# Substitutions in an antibody against a bacterial A/B barrel protein

The target is a bacterial stress-response A/B barrel domain-containing protein. The binder, an antibody Fv, meets it at a mostly helical site that mixes hydrophobic and charged side chains.

Target sequence: MITHIVMWRLKDENKEANKLEIKRLLEDLKGKIEVLESIAVSFNDPQSDPKNFEVILHTTFKNLQDLDIYAKHPEHLKVVDFIKSVVTERVAIDY

Starting Fv: VH: QVQLVQSGAEVKKPGSSVKVSCKASGYTFDVYGIHWVRQAPGQGLEWMGEIVPRYSLTDYNQRFKGRVTITADESTSTAYMELSSLRSEDTAVYYCARGNYALIGALDIWGQGTLVTVSS VL: DIVMTQTPLSLSVTPGQPASISCRSSQSLLDSYGYRSLHWYLQKPGQSPQLLIYEASNRASGVPDRFSGSGSGTDFTLKISRVEAEDVGVYYCMQLVQPPRTFGQGTKLEIK

Backbone model:
Amino acid sequence: MITHIVMWRLKDENKEANKLEIKRLLEDLKGKIEVLESIAVSFNDPQSDPKNFEVILHTTFKNLQDLDIYAKHPEHLKVVDFIKSVVTERVAIDY
Amino acid sequence: QVQLVQSGAEVKKPGSSVKVSCKASGYTFDVYGIHWVRQAPGQGLEWMGEIVPRYSLTDYNQRFKGRVTITADESTSTAYMELSSLRSEDTAVYYCARGNYALIGALDIWGQGTLVTVSS
Amino acid sequence: DIVMTQTPLSLSVTPGQPASISCRSSQSLLDSYGYRSLHWYLQKPGQSPQLLIYEASNRASGVPDRFSGSGSGTDFTLKISRVEAEDVGVYYCMQLVQPPRTFGQGTKLEIK
């Protein structure tokens, strides 16, 4: 099993609306990408440190090959294109 | 067939404005970026700005931000670029092009170009 | 702004011979998702630009396999294994890592 975690910081413009759109677009991938076993998006708690990353993605795959299929999938790339237009920073880890 | 069809050539006086249209057909005009790129006679390509129609997300080349406005109308599948305060050095062919997210944003379809001539 | 520098700015090639065009950027073209946001276009005489290579090394639909792209980071190369008459025009590299999007100056390819 491979767990793929991504976190983002967002641009200031329309931040709350964009966080919700990221969640909607990413979680909708569950029904579109067969190799994607689980997906969930969560937000930094508003009462926590505001310097934390603001959005987290948690996904699971059978193996790294399936993660690569997800990464290159057209439906995922459509969502990536939106995310890149509204974020300032991205970090990721696979384990 | 996917295509972008632009409005026709224009002759303008210095100080005026021009608005070029770019009508998309053959695909869903919503989340593919529309870029505007110009080319002065005998010169290279210069990016002016872009829009993602669904979200009205724009970015402009700072060289043009005060003079360029890019808009899109999903109901007509048409993007527009308006350049104001025209100068003679704005004489160029203006292209629209589709950014394709599946090709890492590459401009995979280009309009035929619109010649804008600015002369007194 | 990311500066894109092409070399050579002009080349003249005997038909059937190879050609190579370099594109160098002032900073890495690796985007935050690990993609090389570097694309190549050809503008044939009197035509709009057309996409040749996307993400440094992938041929666009309908592009002959004599065209290939390579590179990473700040150094990229477009190669034509056997130049044909239809390949004449101006070749541009373009980055989409960040706004403003920028092109190289162009490389004019002529047949000798």
């Amino acid at each position: 099993m491979i767990t793929h975690i991504v976190m983002w910081r967002l641009k200031d413009e329309n931040k709350e609306a964009n966080k919700l759109e990221i969640k909607r677009l990413l979680e909708d991938l569950k029904g579109k990408i067969e190799v994607l076993e689980s997906i969930a998006v969560s937000f930094n708690d508003p009462q926590s440190d505001p310097k934390n990353f603001e959005v987290i993605l948690h996904t699971t795959f059978k193996n790294l090959q399936d993660l690569d299929i997800y990464a290159k999938h057209p439906e995922h790339l459509k969502v990536v294109d939106f995310i890149k237009s509204v974020v300032t920073e991205r970090v990721a880890i696979d384990y | 067939q996917v295509q972008l069809v632009q409005s026709g050539a224009e002759v303008k006086k210095p100080g005026s404005s021009v608005k070029v249209s770019c009508k998309a057909s053959g695909y869903t005009f919503d989340v593919y970026g529309i870029h505007w790129v110009r080319q002065a006679p005998g010169q290279g390509l210069e990016w002016m700005g872009e829009i993602v129609p669904r979200y009205s997300l724009t970015d402009y080349n700072q060289r043009f931000k005060g003079r360029v406005t890019i808009t899109a109308d999903e109901s007509t599948s048409t993007a527009y670029m308006e350049l104001s305060s025209l100068r003679s050095e704005d004489t160029a062919v203006y292209y629209c092009a589709r950014g394709n997210y599946a090709l890492i944003g590459a401009l995979d379809i280009w309009g035929q170009g619109t010649l804008v001539t600015v002369s007194s | 702004d990311i500066v894109m520098t092409q070399t050579p700015l002009s080349l003249s090639v005997t038909p059937g011979q190879p050609a190579s065009i370099s594109c160098r950027s002032s900073q890495s073209l690796l985007d935050s998702y690990g993609y090389r946001s570097l694309h190549w276009y050809l503008q044939k005489p009197g035509q709009s630009p057309q996409l040749l290579i996307y993400e440094a090394s992938n041929r666009a639909s309908g592009v002959p396999d004599r065209f290939s792209g390579s590179g990473s980071g700040t150094d990229f190369t477009l190669k034509i294994s056997r130049v044909e008459a239809e390949d004449v025009g101006v070749y541009y590299c373009m980055q989409l890592v960040q706004p403003p999007r920028t092109f190289g100056q162009g490389t004019k390819l002529e047949i000798k």

The site centres on the helical stretch from P74 to V86, with E21 and R24 on another helix and W8 and R90 on strands. Target residues carry no prefix, while H: and L: mark the binder's heavy and light chains, each numbered sequentially.

Structures and outcomes alike are computed, not measured, and reflect how a predictive model rates each variant's interface. Each round compares a substitution with the parent, the best design so far.

## Round 1: L:Y33L

Problem: Can leucine stand in for tyrosine in CDR-L1, as L:Y33L?

Solution: The variant ranks far lower. In the parent, L:Y33 hydrogen-bonds to W8 and lies against V80, K84 and R90. Leucine is hydrophobic but lacks both the flat ring and the hydroxyl, which may be why the model cannot place this variant reliably.

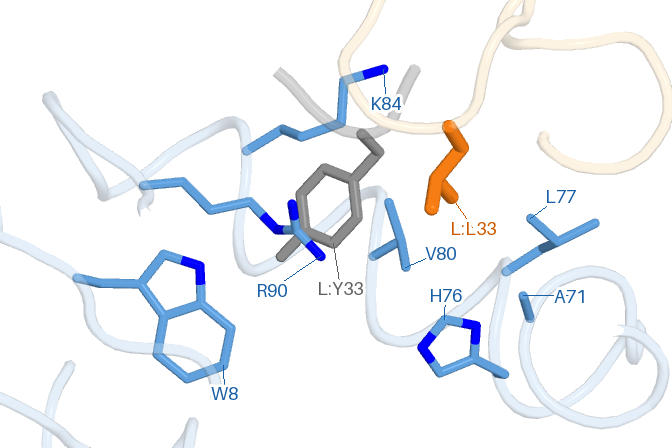
L:Y33L, with the old side chain in gray, the new in orange, and target residues including W8, V80, K84 and R90 in blue. Throughout, dashed lines are the polar contacts of just the one model drawn; the description keeps to bonds found in a majority of the models.

## Round 2: L:Y33E

Problem: What if L:Y33E puts a negative charge at the same position?

Solution: This is expected to hurt badly, and the predicted pose is uncertain. Glutamate could in principle pair with K84 or R90, but charge seems a poor exchange for a ring that covers V80 and those long side chains.

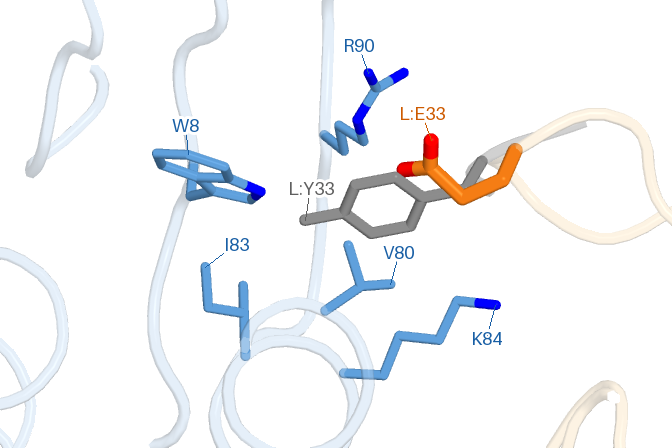
L:Y33E beside target residues W8, V80, K84 and R90.

## Round 3: H:V31D

Problem: In CDR-H1, H:V31D trades a small hydrophobic residue for an acid. How does it fare?

Solution: By the model, it is much less likely to bind. Valine rests against K78, and although aspartate might form a salt bridge there, no dependable pose emerges. The position may need nonpolar contact with the lysine's hydrocarbon stem.

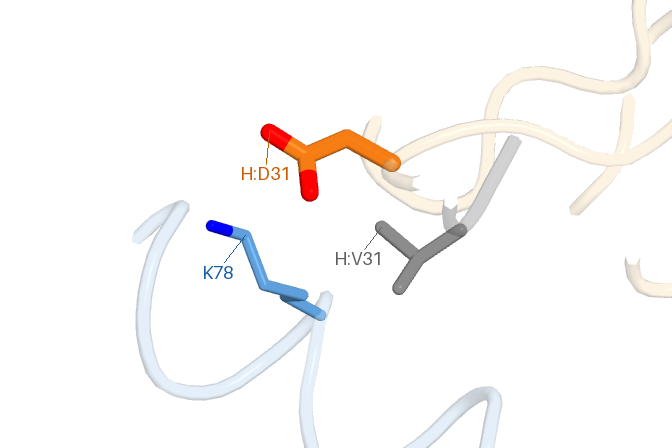
H:V31D near target K78, with the variant laid onto the parent's pose.

## Round 4: H:V52L

Problem: What comes of lengthening a CDR-H2 side chain by one carbon with H:V52L?

Solution: The design ranks far higher and becomes the parent. Valine makes no consistent contact with the target, whereas leucine reaches F82. The extra length probably lets it bury more of that hydrophobic ring, alongside H:Y55 and H:L57.

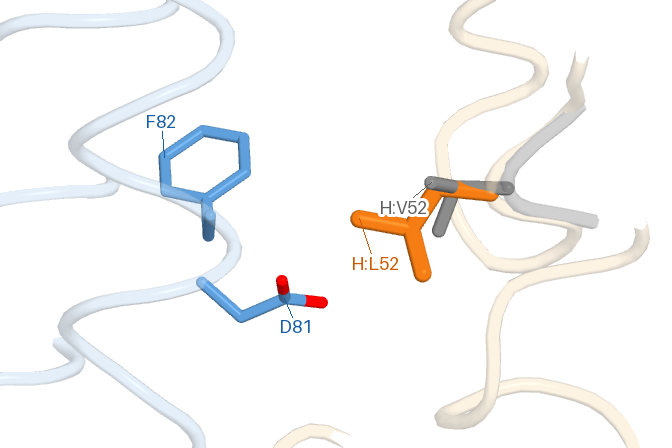
H:V52L with target residues D81 and F82.

## Round 5: L:Y33E

Problem: With H:L52 in place, how does L:Y33E do?

Solution: It again ranks far below its parent. Without the tyrosine's hydrogen bond to W8 and its packing, the model finds no convincing arrangement. The heavy-chain gain apparently cannot cover this light-chain loss.

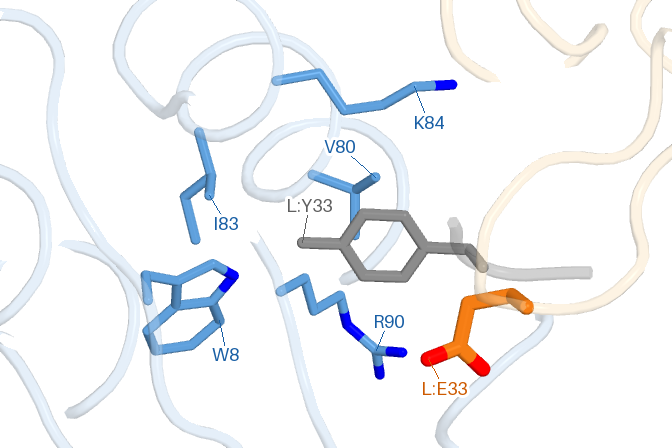
L:Y33E superimposed on the parent's pose, among target W8, V80, K84 and R90.

## Round 6: H:Y55K

Problem: H:Y55K replaces a CDR-H2 tyrosine with a flexible, positive side chain. Does that help or hurt?

Solution: It is expected to hurt a great deal. Tyrosine hydrogen-bonds to E21 and presses against E21 and F82. Lysine still touches both and forms a salt bridge with E21, but it also brings its charge close to R24. That repulsion, together with the loss of an aromatic partner for F82, plausibly outweighs the new ion pair.

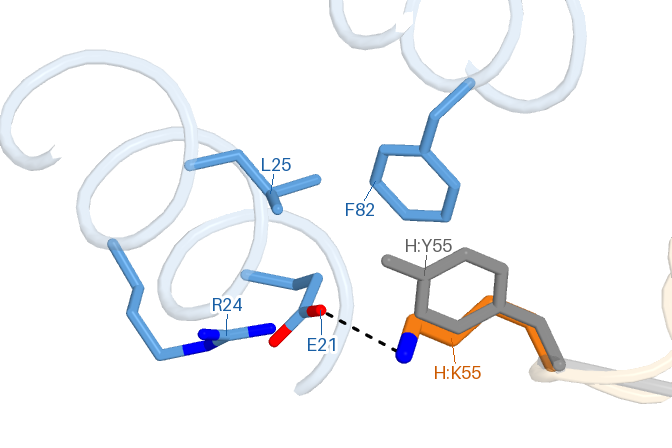
H:Y55K with target residues E21, R24, L25 and F82.

## Round 7: H:Y101W

Problem: What does a larger aromatic ring do in CDR-H3, as H:Y101W?

Solution: The variant ranks lower. Tryptophan keeps the tyrosine's contacts with L77, K78 and D81 and adds P74, but nearby H:I104 loses touch with L77. The bulkier ring may disturb the fit of the loop.

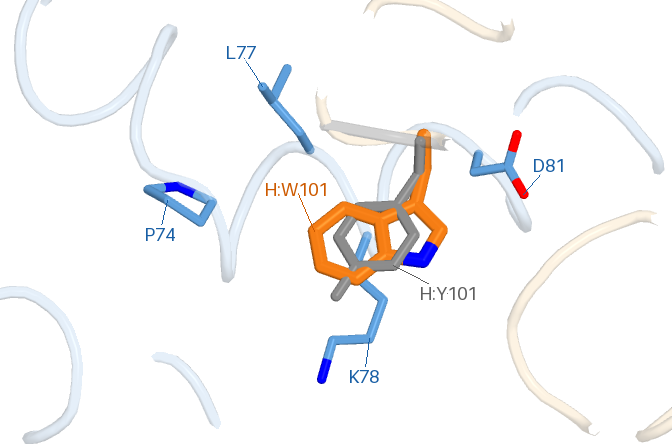
H:Y101W against target residues P74, L77, K78 and D81.

## Round 8: H:Y101M

Problem: How about a flexible hydrophobic chain there, with H:Y101M?

Solution: Binding becomes far less likely, by the model, which no longer settles on a pose. Tyrosine lays a rigid, flat surface across L77, K78 and D81, and the slimmer methionine presumably cannot reproduce it.

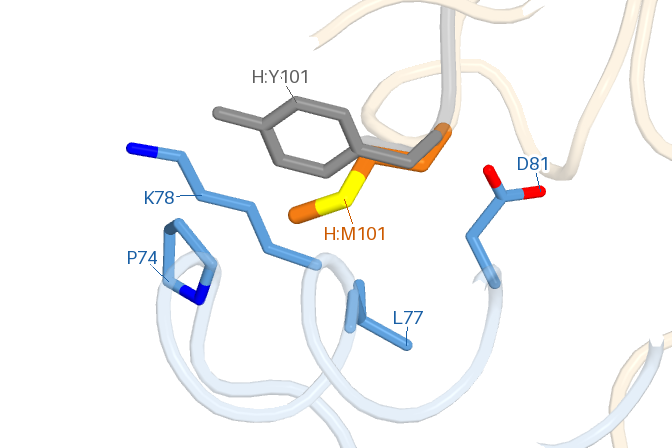
H:Y101M with target P74, L77, K78 and D81.

## Round 9: H:I104L

Problem: H:I104L moves the branch point of a CDR-H3 side chain. Does the ranking move with it?

Solution: It stays about level, so the parent keeps isoleucine. Either isomer touches L77, suggesting that this contact tolerates a small change of shape. Elsewhere, H:R54 is no longer close to the like-charged R24, with no evident net benefit.

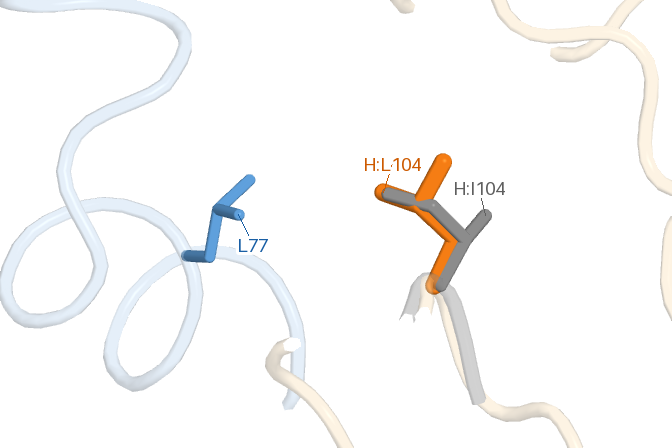
H:I104L next to target L77.

## Round 10: L:Y33N

Problem: Can a neutral, polar side chain serve in CDR-L1, as L:Y33N?

Solution: This variant falls far down the ranking, and its placement is unreliable. Asparagine can form hydrogen bonds, but it is probably too short to reach W8 as tyrosine does, and it offers little surface to V80, K84 and R90.

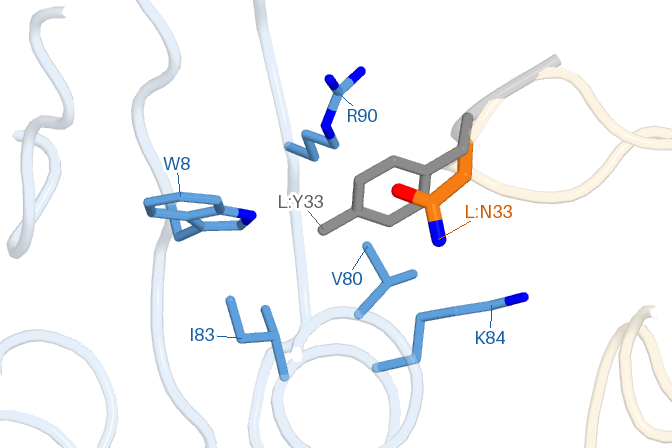
L:Y33N laid onto the parent's pose, near target W8, V80, K84 and R90.

## Round 11: H:L57Y

Problem: What happens when H:L57Y adds an aromatic ring to CDR-H2?

Solution: The substitution is expected to hurt severely. In this parent, leucine sits against the hydrophobic pair F82 and V86. Tyrosine may be too long or too polar for that spot, though without a trustworthy pose the cause remains open.

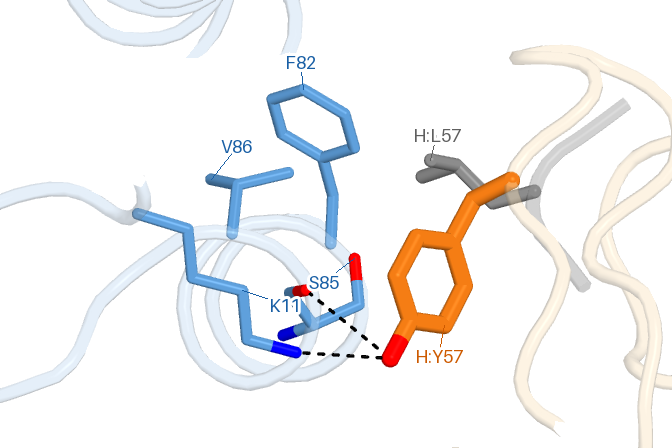
H:L57Y with target residues K11, F82, S85 and V86.

## Round 12: H:Y101D

Problem: Where does H:Y101D, a short acid in CDR-H3, rank?

Solution: It ranks far below the parent, and the model is unsure how the proteins meet. Aspartate removes the ring that covers L77, K78 and D81, and would put a negative charge near D81.

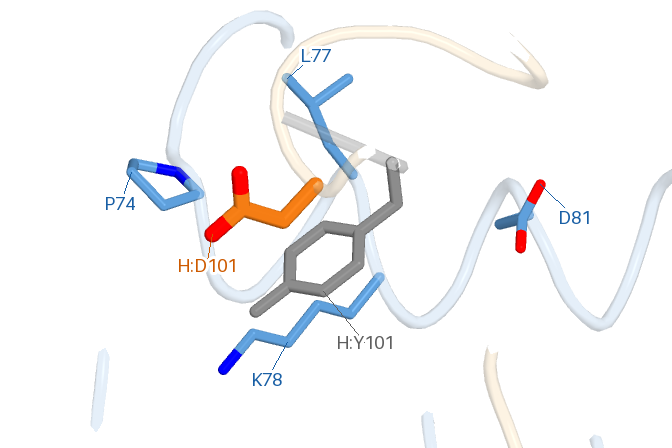
H:Y101D beside target P74, L77, K78 and D81.

## Round 13: L:Y33A

Problem: L:Y33A trims the CDR-L1 side chain to a methyl group. What follows?

Solution: The design is far less likely to bind, by the model, and has no well-defined pose. Alanine adds neither bulk nor charge, so the simplest reading is that the tyrosine's own contacts with W8, V80, K84 and R90 matter. That also fits the leucine, glutamate and asparagine results.

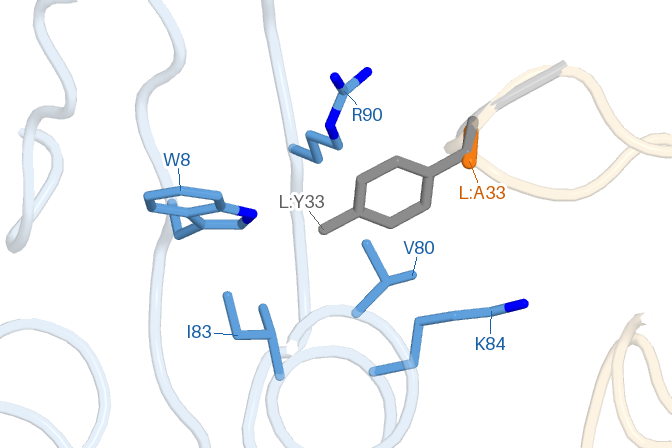
L:Y33A overlaid on the parent's pose, with target W8, V80, K84 and R90.

## Round 14: L:S32L

Problem: One position earlier in CDR-L1, L:S32L swaps a small polar residue for a hydrophobic one. Which way does it go?

Solution: It is expected to help, and it is carried forward. Serine and leucine both touch R90 and make a backbone hydrogen bond to it. Leucine may cover more of the arginine's stem, but the contacts do not clearly explain the gain, especially as H:I104 leaves L77 and L:Y35 loses its hydrogen bond to the A71 backbone.

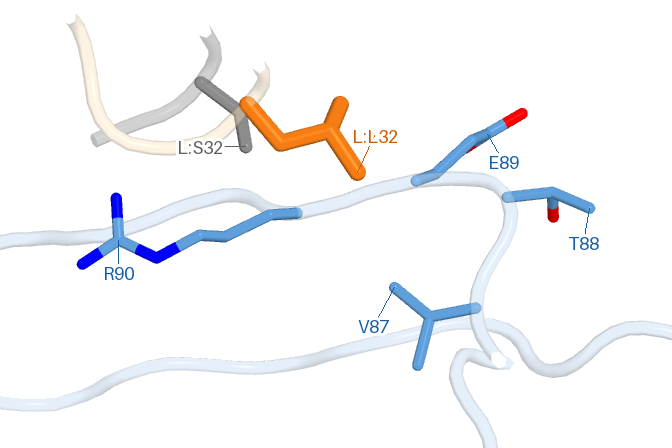
L:S32L alongside target V87, T88, E89 and R90.

## Round 15: H:Y101D

Problem: Now that the parent carries L:L32, what does H:Y101D do?

Solution: Once more it ranks far lower. This time there is a pose to inspect: aspartate touches L77, K78 and D81 as tyrosine does, but its charge sits close to that of D81. H:L52 also loses F82, and H:Y55 gains contact with target L25 while losing its hydrogen bond to E21. Repulsion and the missing ring seem to unsettle CDR-H2 as well.

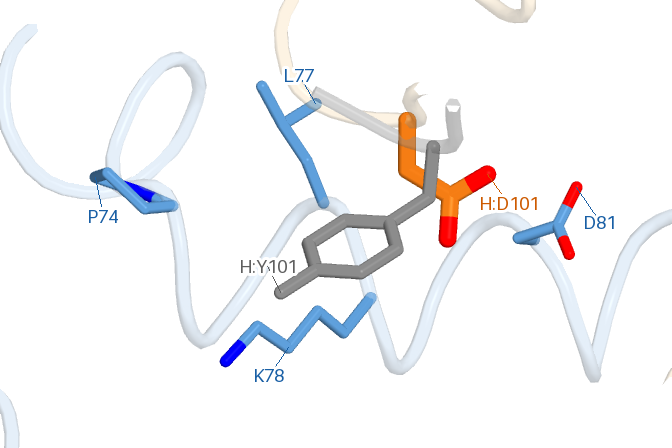
H:Y101D facing target residues P74, L77, K78 and D81.

## Round 16: H:G33H

Problem: H:G33H places a histidine where CDR-H1 has no side chain. What is the effect?

Solution: The variant is more likely to bind, by the model, and takes over as parent. Glycine has no lasting contact with the target, while histidine hydrogen-bonds to D81. The gain probably comes from giving that carboxylate a hydrogen-bond donor.

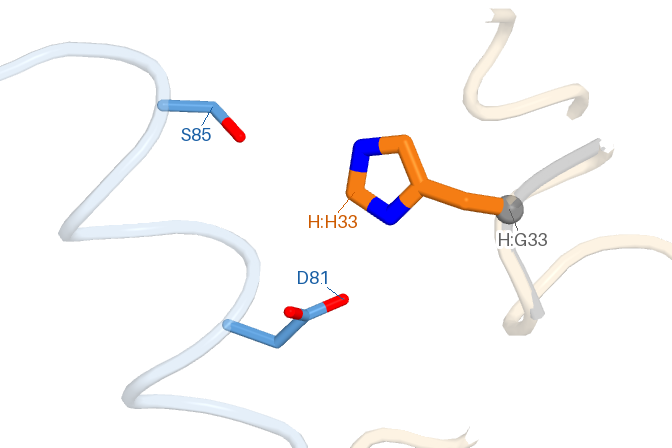
H:G33H with target residues D81 and S85.

## Round 17: L:Y35F

Problem: What does removing a hydroxyl from CDR-L1 with L:Y35F change?

Solution: The ranking is essentially unchanged, and tyrosine stays. In this parent, L:Y35 again hydrogen-bonds to the A71 backbone and leans on L77. Phenylalanine keeps only the L77 contact, while H:I104 regains its own. The hydrogen bond appears to be worth little, or the restored packing offsets its loss.

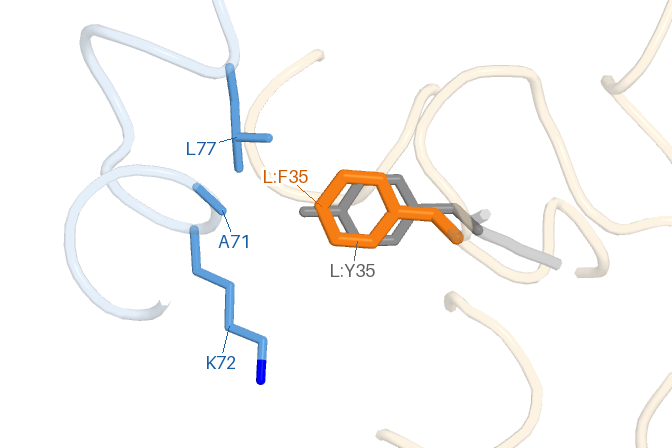
L:Y35F near target A71, K72 and L77.

## H:G33H/H:V52L/L:S32L

The best design overall carries H:G33H/H:V52L/L:S32L. It ranks far higher than the start, and its interface is predicted with confidence.

Final Fv: VH: QVQLVQSGAEVKKPGSSVKVSCKASGYTFDVYHIHWVRQAPGQGLEWMGEILPRYSLTDYNQRFKGRVTITADESTSTAYMELSSLRSEDTAVYYCARGNYALIGALDIWGQGTLVTVSS VL: DIVMTQTPLSLSVTPGQPASISCRSSQSLLDLYGYRSLHWYLQKPGQSPQLLIYEASNRASGVPDRFSGSGSGTDFTLKISRVEAEDVGVYYCMQLVQPPRTFGQGTKLEIK

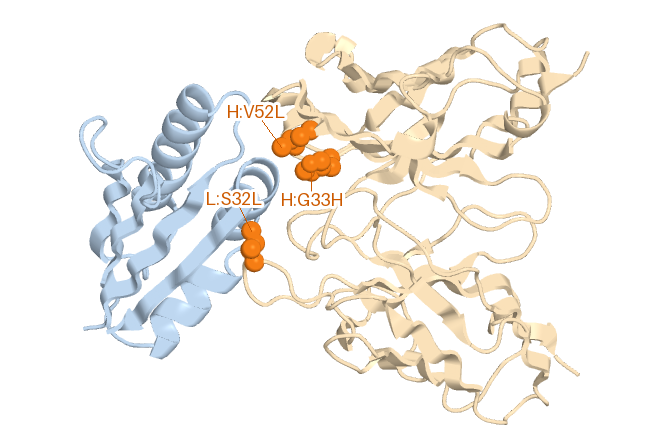
The whole final complex, with the target in pale blue, the binder in pale orange and the side chains of H:G33H/H:V52L/L:S32L as orange spheres.

## What does this target want from a binder?

The predictions favor an interface built on tyrosines. L:Y33 bonds to W8 and covers V80, K84 and R90. H:Y101 lies across L77, K78 and D81, and H:Y55 spans E21 and F82. Every replacement tried at these positions ranks lower, with the aromatic H:Y101W costing least.

Around them, the model prefers a hydrogen-bonding histidine at H:33 for D81, valine over aspartate at H:31, and leucines at H:52, H:57 and L:32. H:V52L brings the largest predicted gain, although neither H:L52 nor H:L57 keeps a steady contact in the final complex, so packing against F82 may be only part of their role. H:104 accepts leucine and L:35 accepts phenylalanine with little change.

The predictions argue against extra bulk at H:57 or H:101, and against like charges introduced beside D81 or R24. Although the site is rich in charged residues, every tested exchange of a packing side chain for a charged one is expected to hurt badly, even with an opposite charge nearby.